Design review of a nanobody against the CapF C-terminal domain

The starting design was a 112-residue nanobody, modelled with its CDR loops and framework face against strands and loops of the target, a capsular polysaccharide assembling protein CapF C-terminal domain-containing protein from Pseudomonadota. The structures were computed rather than measured, so every effect on binding is a prediction.

Target sequence: MFEFDLMTKAKNWDVPYYIEPLVRHSDERGALFEAMRFTSQNIPTGGQVYVYTVEPGVRRGDHYHAKKMEWFSCVSGTVRLLMKTPQRDLVDEVLDSDAPKMVYAGPGTSHAVVNETGITAVVVAYASKEFDPSNPDTILEPAD

Starting nanobody: EVQLVESGGGLVQAGGSLRLSCVASGILPKSSVMAWYRQPPGNERDWVATIEDDKTYYADSVKGRFTVSRDNAKNTLYLQMNSLEPEDTATYYCWDYYRQIWGQGTLVTVSS

This is the structural model for those sequences.
């Protein structure tokens, strides 16, 4: 029988971060993986999806959100993920799009991605709330 | 490489005024979204004001006293701060939403 209940409990939002491998389905035409499933992973709706690139040698992020939750995946290329929790625990992971992962960064967990390769990387992200120009909810905090 | 550099901070008496500048090393598109934040000594960072296109937004604590504006020809974001109070003492940072970059900050000290 499936281990669905264990995965559902592991994705509750009161943890500082969570990283989970995704299943990549490949054939001669290319690949597919499901970055996020809102209902089965208890990801709130009504937020904002965005896509950004990370050029070779570039570092993006170094911030946390006071209230927003954020889920993201490297969908092309490779980046190095750095995170620092509110408890100041450090995370250093490789996000390789050939072995994709879903990353959750909770409120207060600062995060950054670094492209140490020669190829442009692409990240798809979902934030639990849309950008609000009257409350941007982004705070500078180095992730290392 | 785009960089943001703040200037115009300094020591000012309560009731006084300062104008902060944030110069971008690239062209600021008319549709850019930029904001000012401040970090009081020993405290958490607070949002101050945002400019999105021609619209401006302000934190309640600065409404009526602070005005955010920009001059695209000079690649410069401004914060006009009037009627300054000691609680406005902070390091002020500019921030670009689409590029997700911060300036280095400029210190404002308001003496009582």
């Amino acid at each position: 029988m499936f281990e669905f209940d264990l995965m559902t409990k592991a994705k509750n939002w009161d943890v500082p971060y969570y990283i989970e491998p995704l299943v990549r389905h490949s054939d001669e035409r290319g690949a597919l993986f499901e970055a996020m499933r809102f209902t089965s992973q208890n990801i709130p709706t009504g937020g904002q999806v965005y896509v950004y690139t990370v050029e070779p040698g570039v570092r993006r992020g170094d911030h946390y959100h006071a209230k927003k939750m954020e889920w993201f995946s490297c969908v092309s290329g490779t980046v190095r993920l750095l995170m620092k929790t509110p408890q100041r625990d450090l995370v250093d992971e490789v996000l390789d799009s050939d072995a994709p992962k879903m990353v959750y960064a909770g409120p207060g967990t600062s995060h950054a991605v670094v492209n140490e390769t020669g190829i442009t990387a692409v990240v798809v992200a979902y934030a639990s709330k849309e950008f609000d120009p009257s409350n941007p909810d982004t705070i500078l905090e180095p992730a290392d | 490489e785009v960089q943001l550099v703040e200037s115009g901070g300094g020591l000012v008496q309560a009731g006084g005024s300062l104008r902060l500048s944030c110069v971008a090393s690239g062209i600021l598109p008319k549709s850019s979204v930029m904001a000012w934040y401040r970090q009081p000594p020993g405290n958490e960072r607070d949002w101050v004001a945002t400019i999105e296109d021609d619209k401006t937004y302000y934190a309640d604590s600065v409404k009526g006293r602070f005005t955010v504006s920009r001059d695209n020809a000079k690649n410069t974001l401004y914060l006009q701060m009037n009627s300054l109070e000691p609680e406005d003492t902070a390091t002020y940072y500019c921030w670009d939403y689409y590029r997700q970059i911060w300036g280095q900050g400029t210190l404002v000290t308001v003496s009582s």

Numbering is sequential along each chain, not by an antibody scheme. The binder's V33, W47, T50, E52, Y57, W95 and Y97 covered the target loop from F131 to P136, while its Y37, R45 and W102 lay along the strand carrying T138 and L140. Binder Y37 hydrogen-bonded to the backbone of target T138.

The first mutant was Y57D/W95T. Binder Y57 had rested on target P133 and S134, and W95 on target F131, P136 and T138. It ranked far worse than the start and could not be placed reliably, probably because small polar side chains could not cover what the two rings had.

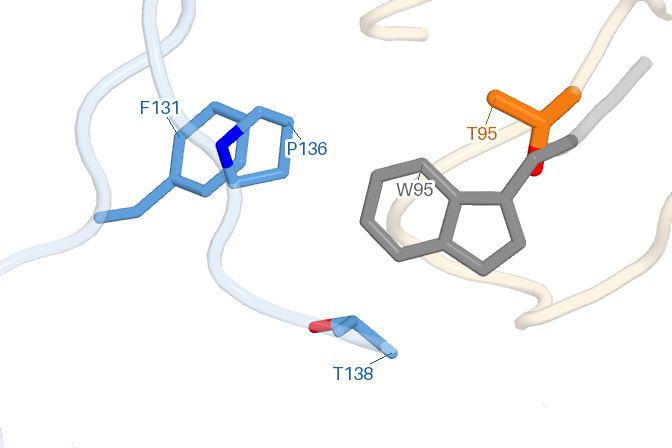
W95T beside target F131, P136 and T138, with the old side chain gray, the new one orange and target residues blue. Here and below, any dashes link polar atoms that lie close in one sampled model; some don't hold up in repeat predictions, and the text doesn't count them.

In T50I/W95H/R99Q/Q100L, the tryptophan changed along with T50, which had hydrogen-bonded to the backbone of target P133, and R99 and Q100, which had grazed target R60, H63 and T138. This mutant also ranked far worse. No dependable pose emerged, and the loss of W95 was a plausible shared cause.

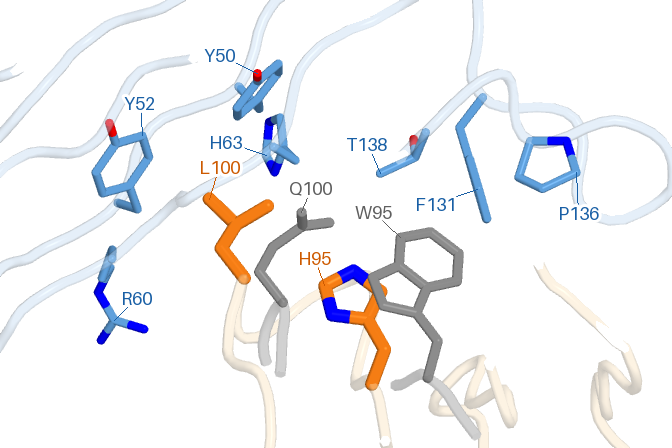
Q100L and W95H near target R60, H63, F131 and T138.

E52L/Y57N/Y97F/Q100N replaced two neighbours of target P133, the lightly engaged Q100, and Y97, which had leaned on target F131 and hydrogen-bonded to target Q48. It ranked far worse. Its placement was uncertain, perhaps reflecting the lost ring at 57 or the lost hydroxyl at 97.

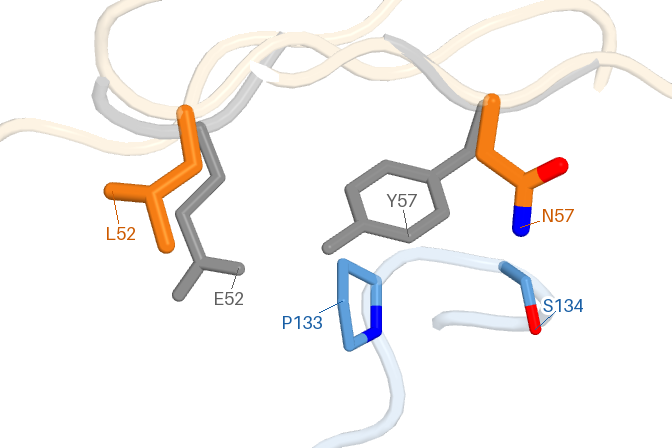
Y57N and E52L overlaid on the earlier pose, by target P133 and S134.

Y57F/Q100D altered the ring on target P133 and S134 and the glutamine that had brushed target H63 and T138. The pair ranked better and became the best design so far. F57 kept both loop contacts, suggesting that the hydroxyl was dispensable, while D100 gained a hydrogen bond to target H63. Either replacement could have supplied the benefit.

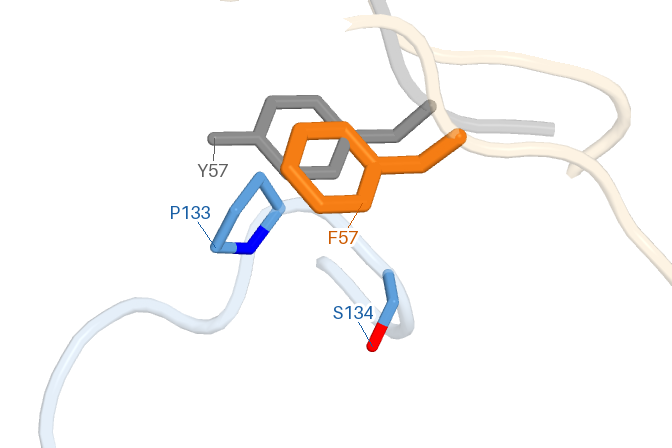
Y57F against target P133 and S134.

On that background, E52Q/F57R/Y97K/R99E changed residues touching target P133, S134, F131, Q48 and, faintly, R60. The ranking was far worse, and the model found no convincing complex. Flexible, positively charged side chains were probably poor substitutes for rings on a proline and phenylalanine surface.

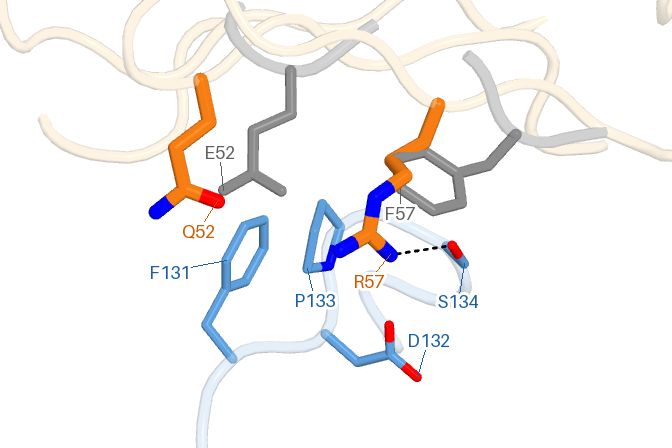
F57R and E52Q beside target F131 through S134.

Next came L28I/T50I/E52K/R99H. Binder L28 had made no lasting contact, T50 and E52 had met target P133, and R99 had skimmed target R60. This mutant ranked better, and all four replacements were carried forward. I50 gave up the backbone hydrogen bond but lay against both target P133 and P136, a plausible fit for a nonpolar side chain. I28, K52 and H99 made little or no contact.

Contacts also shifted elsewhere, further obscuring the credit. Binder R45 formed a backbone hydrogen bond with target L140, Y37 moved its packing from target T138 to L140, and E44 reached target I139, while W95 left target F131 and P136.

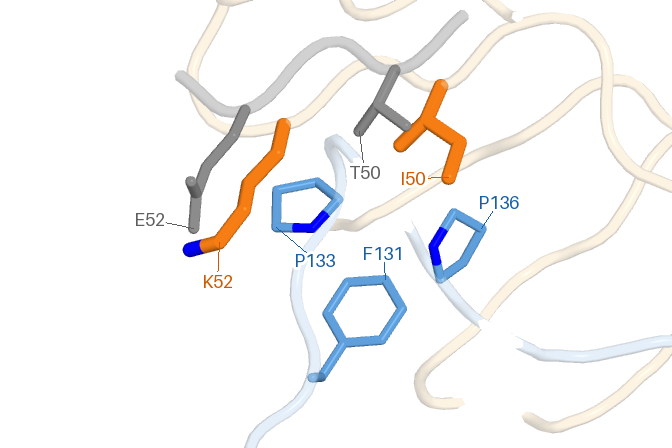
T50I and E52K near target F131, P133 and P136.

I50L/K52L/F57Y/Y97F varied four residues facing the target loop from F131 to P136. It ranked far worse than the best design so far. L50, Y57 and F97 kept the same partners and L52 made no stable contact, so local packing explained little. The cost may have lain in the framework, which lost its contacts with target I139 and its backbone bond to target L140.

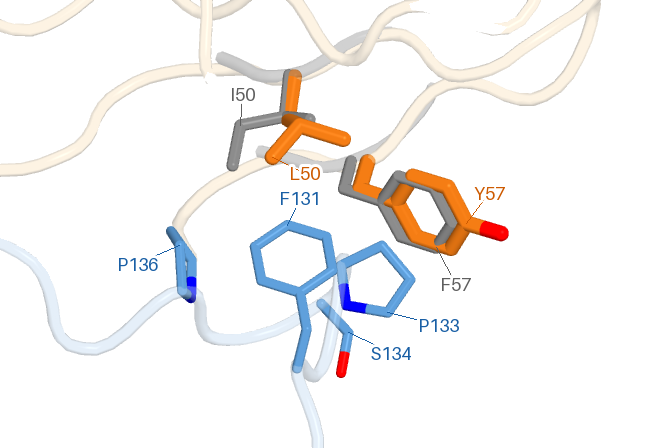
I50L and F57Y by target F131, P133, S134 and P136.

I50T/H99W replaced the isoleucine spanning the two target prolines and the histidine at the edge of target R60. It ranked worse. T50 regained its backbone bond to target P133 but lost P136, and binder E44 let go of target Y64 and I139, although W95 returned to the loop. Since W99 remained peripheral, the likeliest reading was that isoleucine suited position 50 better.

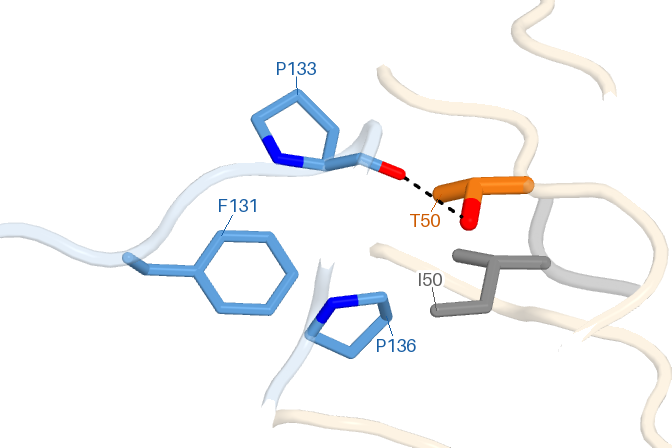
I50T beside target F131, P133 and P136.

F57V/W95T/H99D/D100Y ranged across the interface. In the best design so far, F57 covered target P133 and S134, W95 met target T138 and L140, and H99 grazed target R60. Binder D100 now sat against target R60 and G61, hydrogen-bonding to the G61 backbone. The mutant ranked far worse and lacked a trustworthy pose, possibly because two large packing residues had shrunk together.

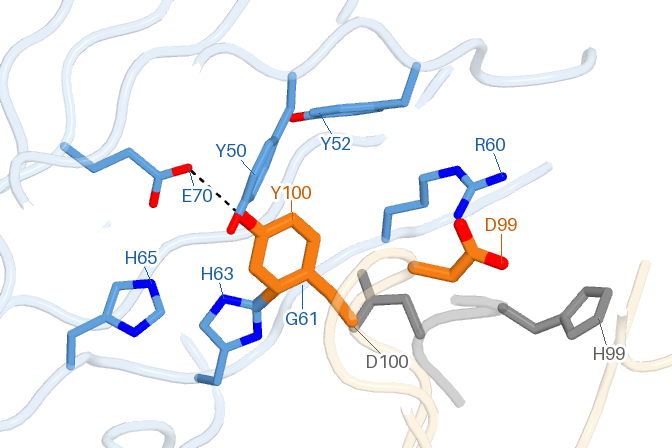
D100Y and H99D near target Y50, Y52, R60, G61 and H63.

Y97S/D100N exchanged the ring on target F131 and the aspartate beside target R60 and G61. It ranked far worse, with no settled binding mode. Serine could hardly reproduce aromatic packing, and asparagine removed a charge that may have complemented the target arginine.

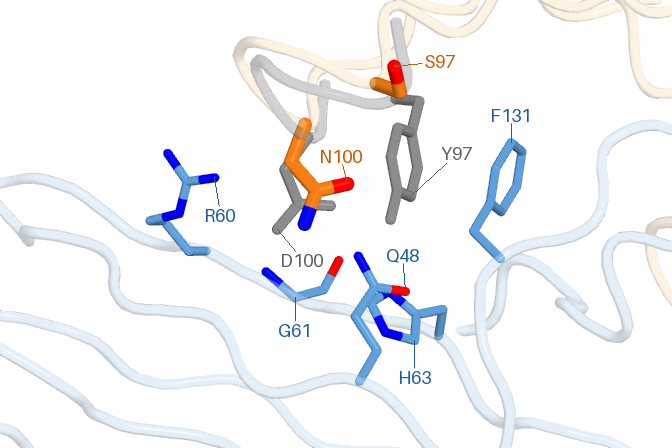
D100N and Y97S overlaid on the earlier pose, with target Q48, R60, G61 and F131.

I50F/F57Y/Y97D/Y98W changed three residues on the target's F131 to P136 loop, plus Y98, which had a backbone hydrogen bond with target R60. The result ranked far worse. No reliable complex was predicted, leaving crowding at 50 and a charge beside target F131 as untested explanations.

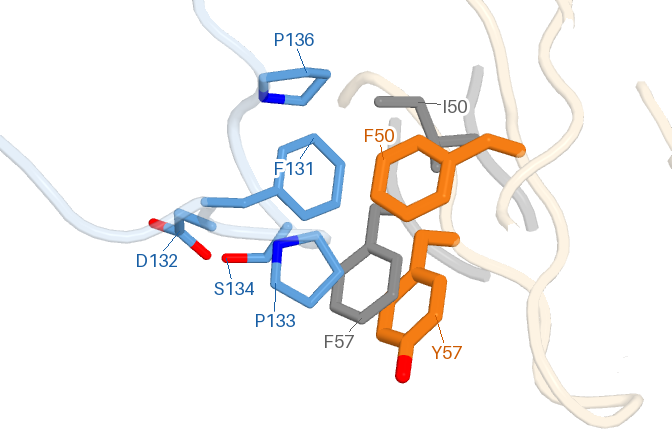
I50F and F57Y along target F131, P133, S134 and P136.

I50R/D100E replaced the contact with the target prolines and the contact with target R60 and G61. This pair ranked far worse and was not docked with confidence. Arginine probably suited the nonpolar patch poorly, though the longer acid may also have mattered.

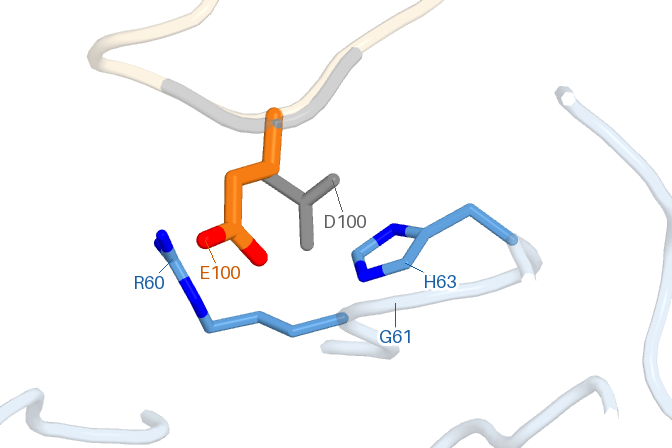
D100E overlaid on the earlier pose, near target R60, G61 and H63.

In I50L/F57L/Y97E/H99F, the first three old residues had covered target F131, P133, S134 and P136, and the fourth had just reached target R60. It too ranked far worse. The pose was unresolved, conceivably because the rings at both 57 and 97 were gone.

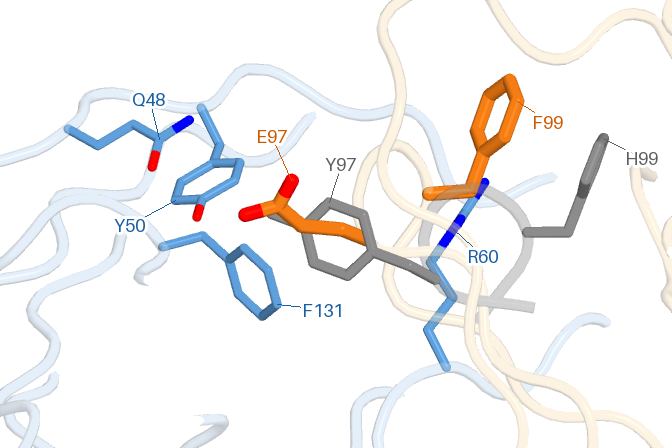
Y97E and H99F by target Q48, Y50, R60 and F131.

F57L/Y97L/H99E/D100H put leucines in place of the rings on target P133 and F131 and changed two neighbours of target R60. Again the mutant ranked far worse, without a credible pose. Hydrophobicity alone may not have sufficed at 57 and 97, although D100 was lost as well.

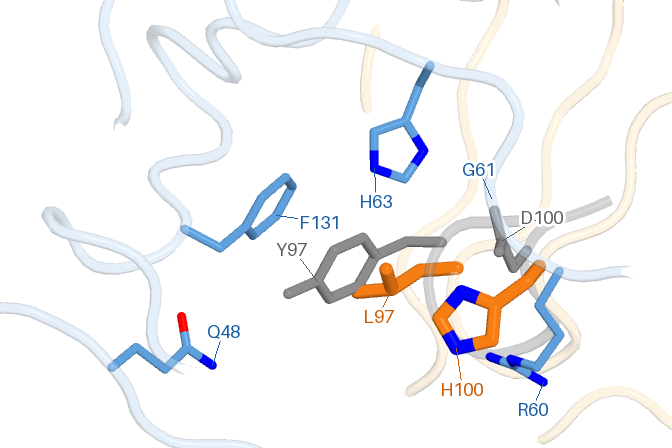
D100H and Y97L overlaid on the earlier pose, with target R60, G61, H63 and F131.

W95S/D100E shortened the residue on target T138 and L140 and lengthened the acid at target R60 and G61. It ranked far worse. As with every other mutant lacking W95, its position was uncertain, suggesting a need for the indole's bulk, though glutamate could share the blame.

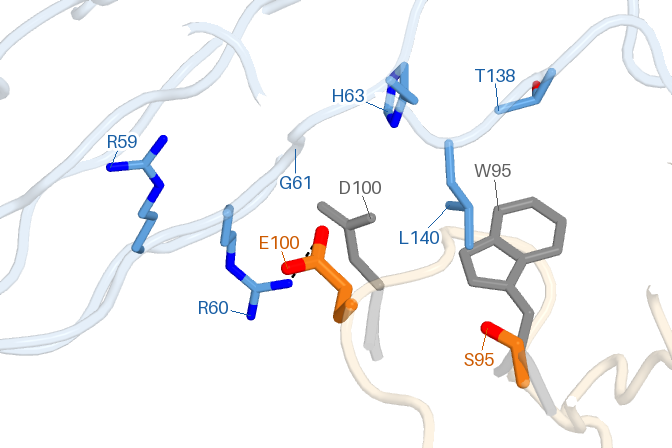
D100E and W95S near target R60, G61, T138 and L140.

I50T/F57Y/H99R/D100Q restored four starting residues at sites facing target P133, S134, P136, R60 and G61. It ranked far worse than the best design so far. Hydrogen bonds formed from T50 to target P133, R99 to target R60, and Q100 to target G61 and H63, and binder R45 gained a salt bridge with target E141. These apparently did not offset the losses, which included the backbone pairing of R45 with target L140 and the bond from Y98 to target R60.

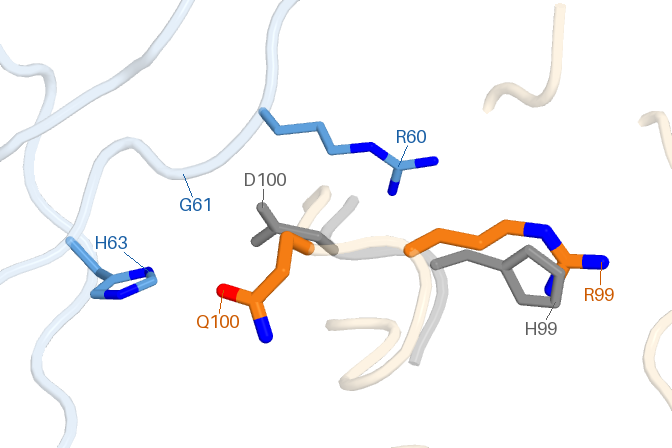
D100Q and H99R beside target R60, G61 and H63.

I50L/D100F reshaped the side chain on target P133 and P136 and replaced the aspartate at target R60 and G61. This mutant ranked worse. F100 nestled against target Y50, Y52, R60 and H63, with a backbone bond to G61, so a ring could fit there. However, L50 lost target P136, D46 lost target I139 and W95 lost target T138, which together with the missing charge may have outweighed the new packing.

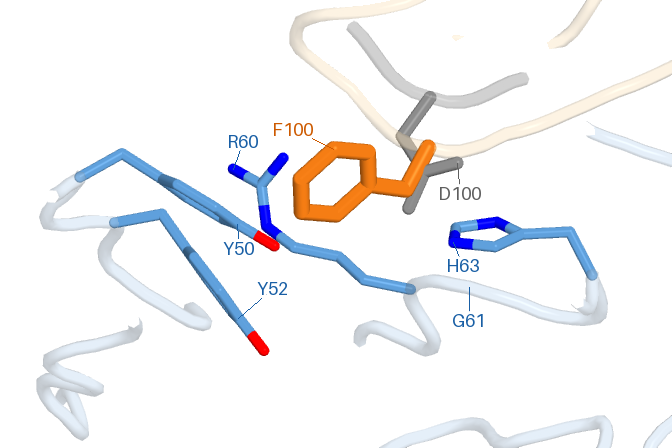
D100F among target Y50, Y52, R60, G61 and H63.

The best design overall was L28I/T50I/E52K/Y57F/R99H/Q100D, which ranked far better than the start and had a confidently predicted interface.

Final nanobody: EVQLVESGGGLVQAGGSLRLSCVASGIIPKSSVMAWYRQPPGNERDWVAIIKDDKTFYADSVKGRFTVSRDNAKNTLYLQMNSLEPEDTATYYCWDYYHDIWGQGTLVTVSS

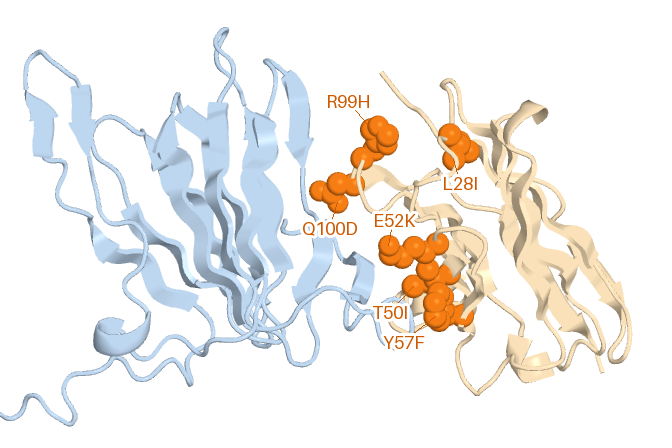
The whole final complex, with the target pale blue, the binder pale orange and side chains that differ from the start as orange spheres.

The predictions favor nonpolar cover for the target loop: isoleucine at binder position 50 over P133 and P136, phenylalanine at 57 over P133 and S134, and tyrosine at 97 over F131, supported by binder V33 and W47. Along the target strand from T138 to L140, they favor keeping binder Y37, E44, R45, D46, W95 and W102, including the backbone pairing at R45. Near target R60 and G61, they favor a short acid at binder 100 and the backbone bond from Y98. Binder positions 28, 52 and 99 carried little of the final interface.

Because replacements always came in groups, these preferences remain inferences. The predictions argue against shrinking W95, removing the rings at 57 or 97, placing charges at 50, 57 or 97, or accepting extra contacts elsewhere at the expense of the framework's fit along the strand.